Fitting a minibinder to a glutaredoxin domain

How can a helical protein cover exposed hydrophobic side chains while satisfying the polar groups among them? That is the problem at this site on a glutaredoxin domain-containing protein from Candidatus Saccharibacteria, where strands rich in isoleucine and leucine meet loops and charged residues.

Target sequence: MIKVITSPTCGYCHALIDWLEQKNLEYVELDASNFPGISAVPIIIITDESDKNPIQVLGFDREGILNALEKIKAV

Starting minibinder, 87 residues: SLSSMSKEELVKNFVAQVKILLVAMNFSIEDAKKIMEKPKNRKKIEKGAEEIVRMVQEGAPEDEIEMARTLLSNEFVNLVYEEAMPQ

Modelled complex:
């Protein structure tokens, strides 16, 4: 499961979403307004099917997302 | 930076960080909100924010403030695990 915290005015967020779609990766988008006090977007949360070991990736970090997906598969 | 934030700003920021961790553990946004309204959880956040403000007012070095923030991060993870456990 991939969850992405974004805001409407965030260019890096739009670029990240476009990249996820290009990769055929399913994701759920969450609006940053649900997290008042957050300092930066995008924030990516990657979990396995158990939701027990989340991995957080900060910012426009495509390699970080791929590495997180690899770690989940190696469990 | 932490040294430029008021207590109120720090509390909002810390609440947001814990809510993100709760959502990462598959809590709904609504349940994460309710969890952070619990007095025990709010007290932990407010105590952490007060410590950072006190360190800034006393002129603590930035690296000591960052170390205190790291310790708070561990407390936030523990808070999330307590909420995720049945007991």
């Amino acid at each position: 499961m991939i969850k992405v915290i974004t805001s409407p005015t965030c260019g890096y967020c739009h670029a990240l979403i476009d990249w996820l779609e290009q990769k055929n990766l399913e994701y759920v988008e969450l609006d940053a307004s649900n997290f008042p006090g957050i300092s930066a977007v995008p924030i990516i949360i990657i979990t396995d099917e158990s939701d027990k070991n989340p991995i957080q990736v900060l910012g426009f970090d495509r390699e970080g997302i791929l590495n997180a997906l690899e770690k989940i598969k190696a469990v | 930076s932490l040294s430029s934030m008021s207590k109120e700003e720090l509390v909002k920021n810390f609440v947001a960080q814990v809510k993100i961790l709760l959502v990462a553990m598959n809590f709904s946004i609504e349940d994460a909100k309710k969890i952070m309204e619990k007095p025990k959880n709010r007290k932990k956040i407010e105590k952490g924010a007060e410590e950072i403000v006190r360190m800034v007012q006393e002129g603590a070095p930035e690296d000591e403030i960052e170390m205190a923030r790291t310790l708070l991060s561990n407390e936030f993870v523990n808070l999330v695990y307590e909420e995720a456990m049945p007991q």

Every structure and every effect on binding described here is computed, not measured. Each design alters the parent sequence, meaning the best one so far. Target residues are labelled as such, and all others belong to the binder.

1. Problem: What happens to binding with N74R? Solution: It likely goes up. N74, on helix 4, has no steady contact, whereas R74 hydrogen-bonds to the backbone of target P54, probably thanks to its longer reach. K19 gains a hydrogen bond to the backbone of target N34, although A24, M25 and N26 lose some packing. N74R joins the parent sequence.

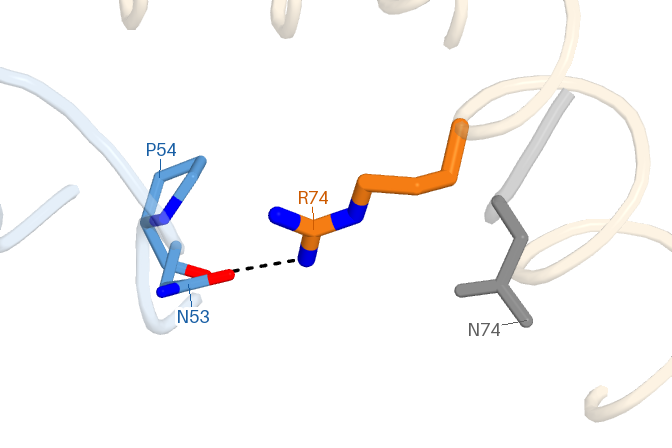
N74R near target N53 and P54, with the old binder laid onto the new pose (old side chain gray, new orange, target residues blue). Throughout, dashed lines are the polar contacts of just the one model drawn; the discussion ignores those that don't recur across predictions.

2. Problem: Do K12F, Q17T and V23Q together make a stronger binder, a weaker one, or neither? Solution: A far weaker one, by prediction. In the parent's helix 1, K12 grazes target P36 and G37, Q17 hydrogen-bonds to target Q56, and V23 meets target K3 and F35. The variant cannot be placed reliably on the target, and no single change can be blamed.

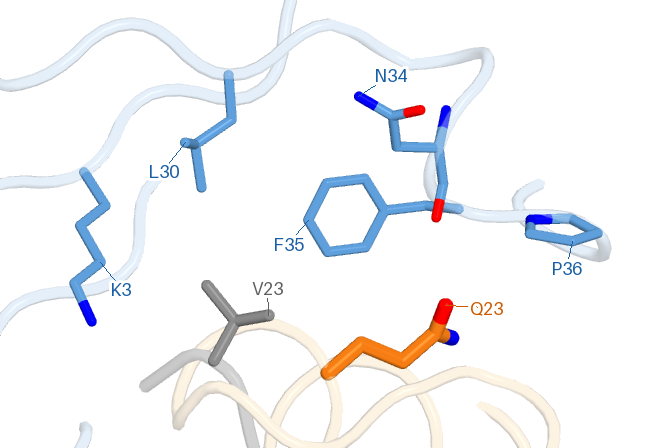
V23Q with target K3, L30, N34, F35 and P36.

3. Problem: Is binding worse or better with T70F? Solution: Better, as modelled. T70 has no lasting contact, but F70 lies against target I55 and Q56, suggesting that the ring buries surface threonine cannot reach. A24 exchanges target P54 for packing against target I45 and a backbone hydrogen bond to target K3, while R74 loses its hydrogen bond. T70F is carried forward.

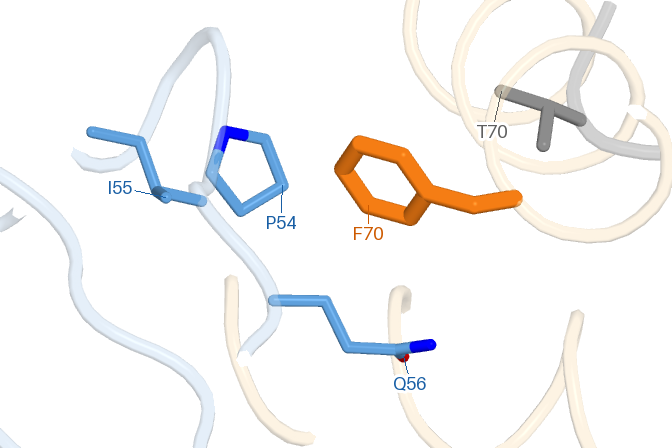
T70F beside target P54, I55 and Q56.

4. Problem: Does a design with I29V, F70L and R74A at least match the parent sequence? Solution: No, it is predicted to fall far short. V29 still touches target N34, but L70 loses target I55 and only skims target Q56, and A74 gives up arginine's packing against target P54. The smaller helix 4 side chains are plausible causes, though neither is tested alone.

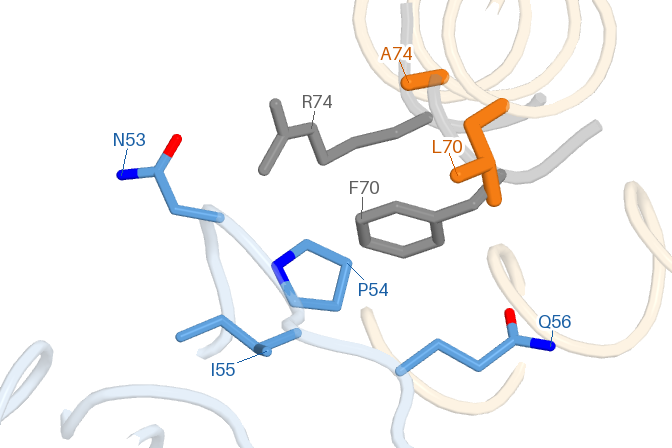
F70L and R74A facing target N53 through Q56.

5. Problem: Would F70E hold the target more firmly? Solution: No, the expected hold is less firm. Glutamate keeps neither of the ring's contacts with target I55 and Q56, and R74 comes away from target P54. A carboxylate is costly to remove from water, so it probably suits this patch poorly.

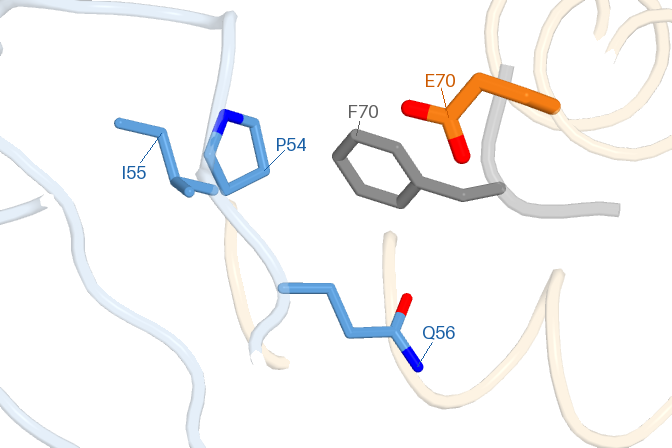
F70E beside target P54, I55 and Q56.

6. Problem: What does Y81E do to binding? Solution: It likely stays put. Tyrosine and glutamate at this helix 4 position both rest against target K52. The ring seems dispensable, and the new opposite charge brings no evident benefit. The parent keeps Y81.

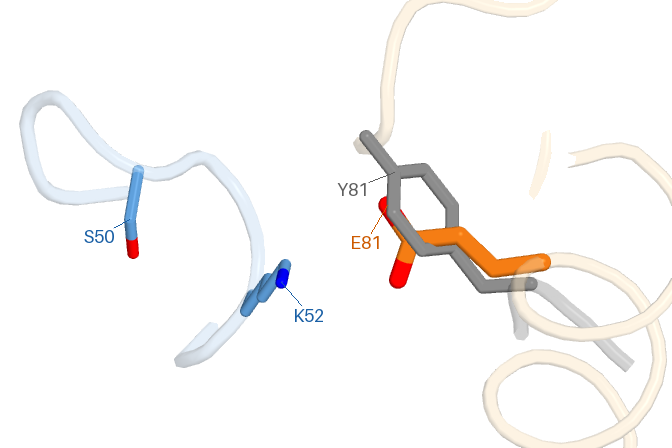
Y81E with target S50 and K52.

7. Problem: Should I20Y be classed as stronger, weaker or unchanged? Solution: Much weaker, in the computation. I20, on helix 1, nestles among target I5, F35 and I45. Tyrosine meets target F35 and P36, leaving both isoleucines, while N13 loses its hydrogen bond and A16 loses target I38. The larger, hydroxyl-bearing ring probably does not fit this hydrophobic cluster.

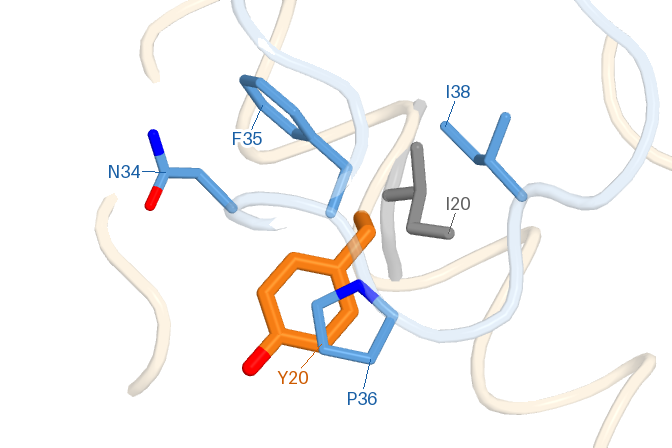
I20Y near target N34, F35, P36 and I38, with the old binder laid onto the new pose.

8. Problem: Is binding better or worse with K44L, S73A and N78E? Solution: It is predicted to be better. None of the new residues touches the target steadily, and of the old ones only N78 brushes target N53. L21 gains packing against target I45, but direct contacts at the changed positions do not explain the result. Alanine might steady helix 4, though no change is isolated. All three enter the parent sequence.

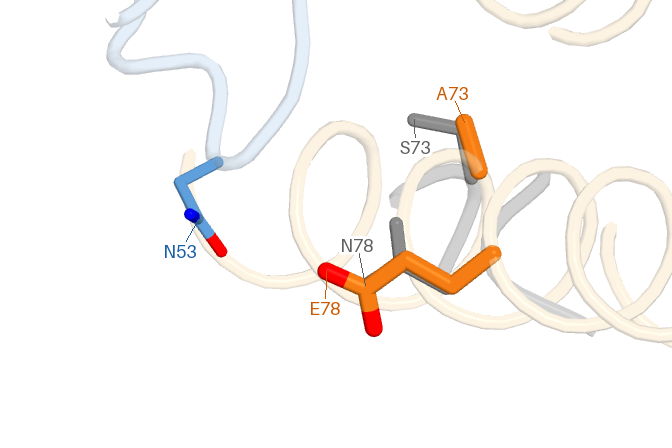
N78E and S73A with target N53.

9. Problem: Is a design with N13E, F70K and R74G at least as good as its parent? Solution: No, its computed binding falls well short. E13 only grazes target G37 and S39, without asparagine's hydrogen bond to the backbone. K70 and G74 give up the packing along target P54, I55 and Q56. Two helices lose contacts at once, so their shares cannot be separated here.

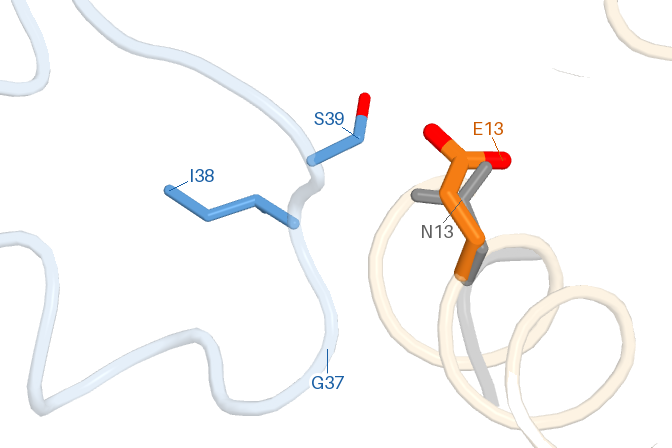
N13E beside target G37, I38 and S39.

10. Problem: Would the binder grip more firmly with V23A? Solution: No, about as firmly as before, by prediction. Alanine still touches target F35, which may be enough. The backbone hydrogen bond to target K3 disappears, as do the contacts of K19 and I29 with target N34, at no apparent net cost. V23 stays.

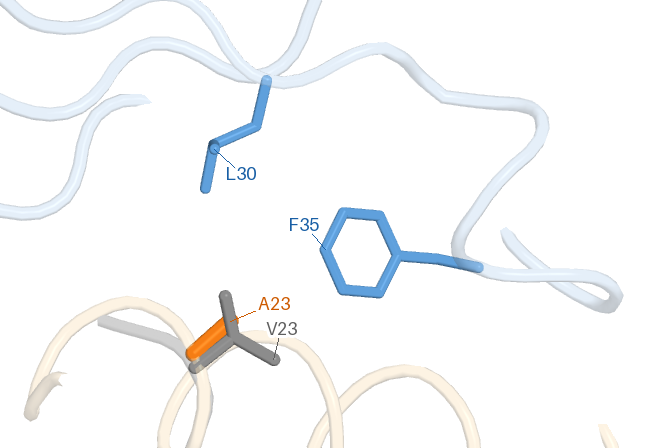
V23A with target L30 and F35.

11. Problem: What happens to binding with F70K alone? Solution: It likely drops sharply. Lysine does not replace the ring's packing against target I55 and Q56, and L21 and A24 both lose target I45. Since either charge does poorly at position 70, the missing hydrophobic ring is the likeliest explanation.

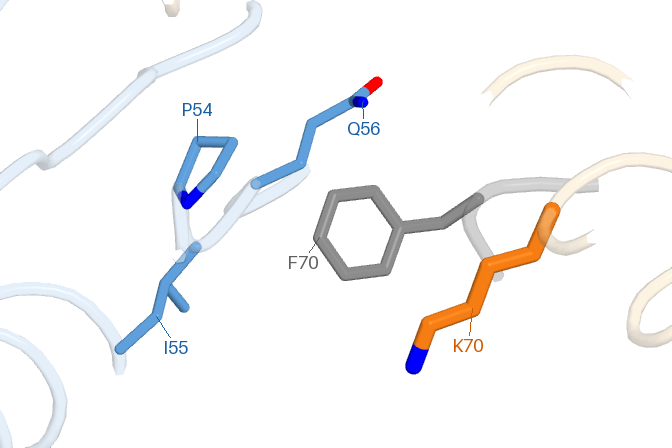
F70K beside target P54, I55 and Q56.

12. Problem: Where does E66D belong: stronger binder, weaker binder, or no change? Solution: No change is expected. Aspartate is one carbon shorter but keeps the charge and still lies against target L58, so exact reach seems unimportant at this helix 4 position. E66 is retained.

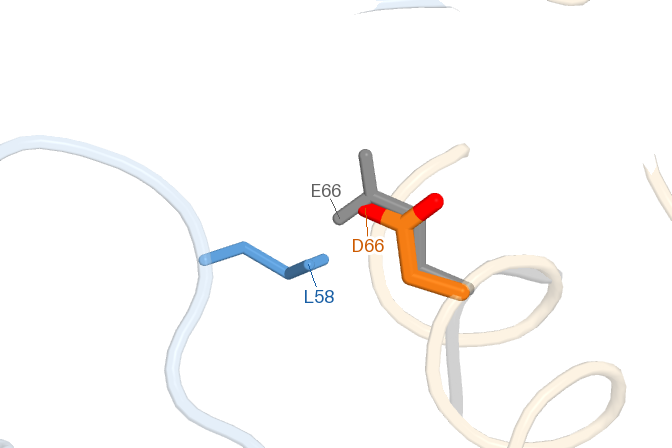
E66D next to target L58.

13. Problem: Does N13Y make binding worse or better? Solution: Far worse, as modelled. N13 hydrogen-bonds to the backbone of target G37, whereas tyrosine merely skims target G37 and S39. New packing by L21, V23 and I29 does not compensate. A compact amide probably fits this loop in a way that a bulky ring cannot.

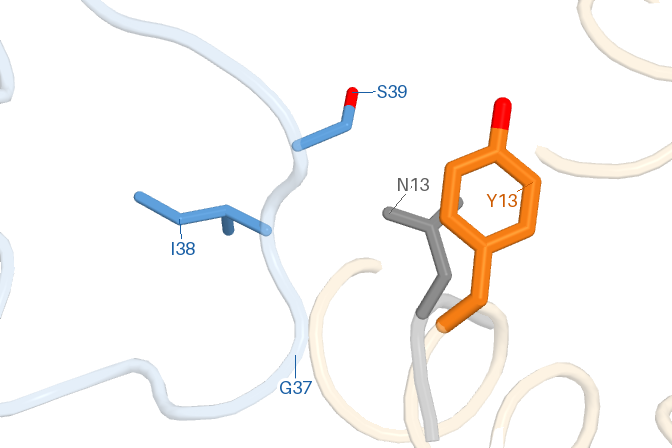
N13Y beside target G37, I38 and S39.

14. Problem: Do A16H, Q17H and K19E together clear the bar set by the parent sequence? Solution: No, the prediction falls far below it. In the parent, A16 sits against target G37 and I38, Q17 hydrogen-bonds to target Q56, and K19 engages target F35 and the backbone of target N34. Crowding and lost hydrogen bonds are possible causes, but no dependable bound structure emerges to check them.

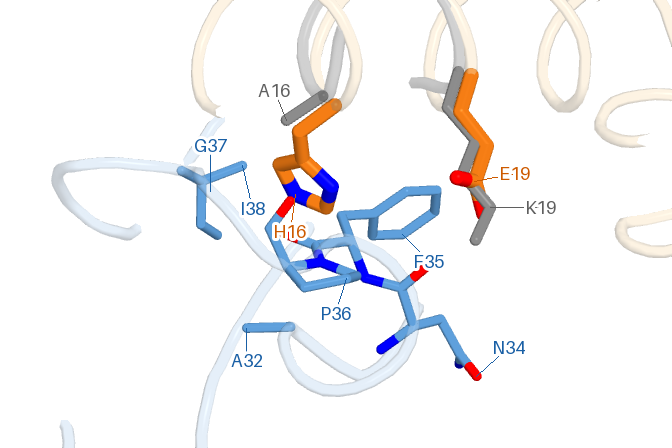
A16H and K19E near target A32 and N34 through I38, with the variant laid onto the earlier design's pose.

15. Problem: Would V23W, I29K and F70V give a firmer hold? Solution: No, the modelled hold is looser. W23 spreads beyond target F35 onto target K3, I5 and L30. However, K29 leaves target N34, and V70 keeps target Q56 but loses target I55. These losses may outweigh the added packing, though tryptophan's own effect is unknown.

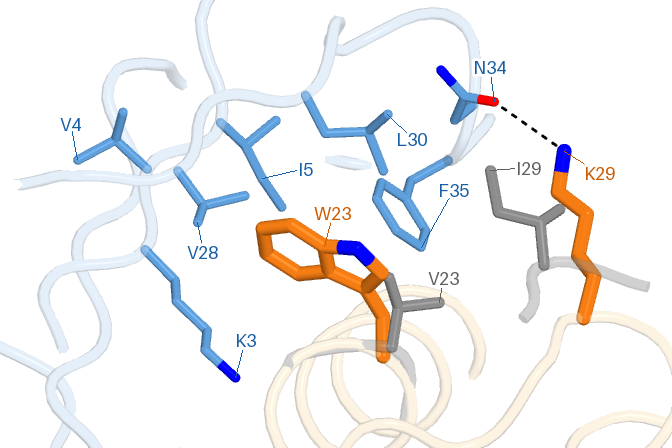
V23W and I29K with target residues including K3, I5, L30, N34 and F35.

16. Problem: How does binding respond to V23I? Solution: It likely goes down. Isoleucine adds one carbon and preserves both the backbone hydrogen bond to target K3 and the packing against target F35. The contacts do not explain the decline.

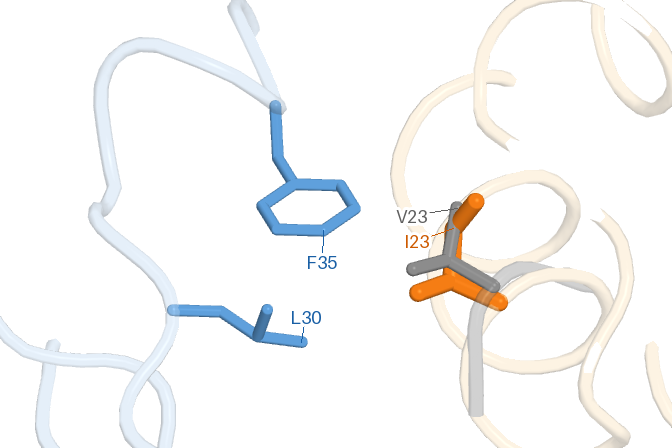
V23I with target L30 and F35.

17. Problem: Is the M25Q binder stronger, weaker or unchanged? Solution: Essentially unchanged, by prediction. M25, at the end of helix 1, lies against target K52 and P54. Glutamine keeps the proline contact and hydrogen-bonds to the backbone of target D51. Meanwhile L21 loses target I45, and F70 trades target I55 for target P54, so gains and losses may cancel. M25 stays.

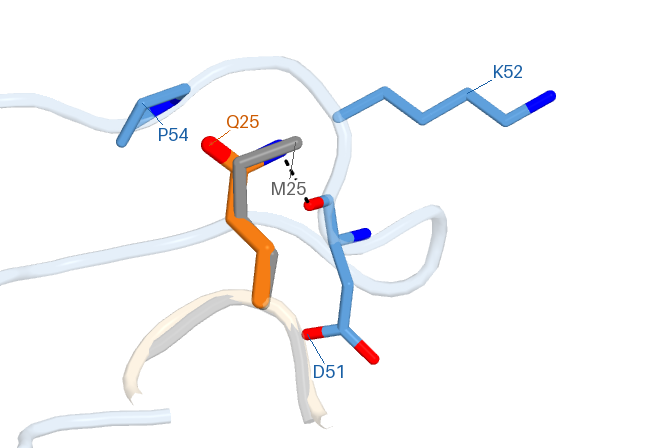
M25Q with target D51, K52 and P54.

The best overall is design 8, carrying K44L, T70F, S73A, N74R and N78E. It is predicted to bind far better than the start, with a confidently modelled interface.

Final sequence: SLSSMSKEELVKNFVAQVKILLVAMNFSIEDAKKIMEKPKNRKLIEKGAEEIVRMVQEGAPEDEIEMARFLLAREFVELVYEEAMPQ

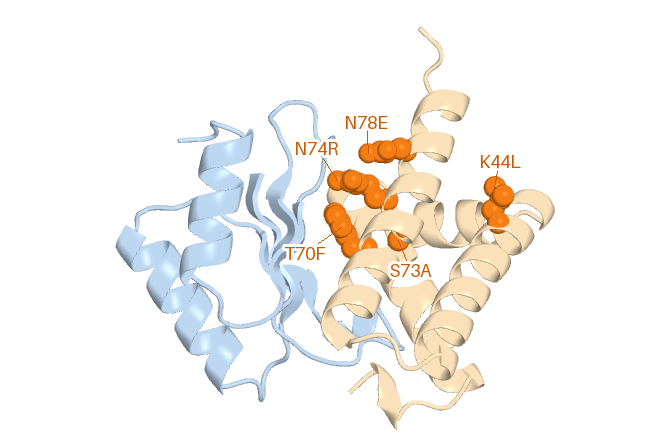
The final complex, with the target pale blue, the binder pale orange, and side chains that differ from the start as orange spheres.

What does this target want? The predictions favor an interface carried by helices 1 and 4. On helix 1, they favor a compact amide, N13, at the backbone of target G37, and a branched aliphatic residue, I20, among target I5, F35 and I45. On helix 4, they favor an aromatic ring, F70, against target I55 and Q56, and the long R74 beside target P54. A16, Q17 and K19 look worth keeping, as do L44, A73 and E78, although the evidence for these comes only from grouped changes.

The predictions tolerate alanine at 23, glutamine at 25, aspartate at 66 and glutamate at 81. They argue against tyrosine at 13 or 20, isoleucine at 23, and either charge at 70, and less certainly against shrinking the side chains at 70 and 74.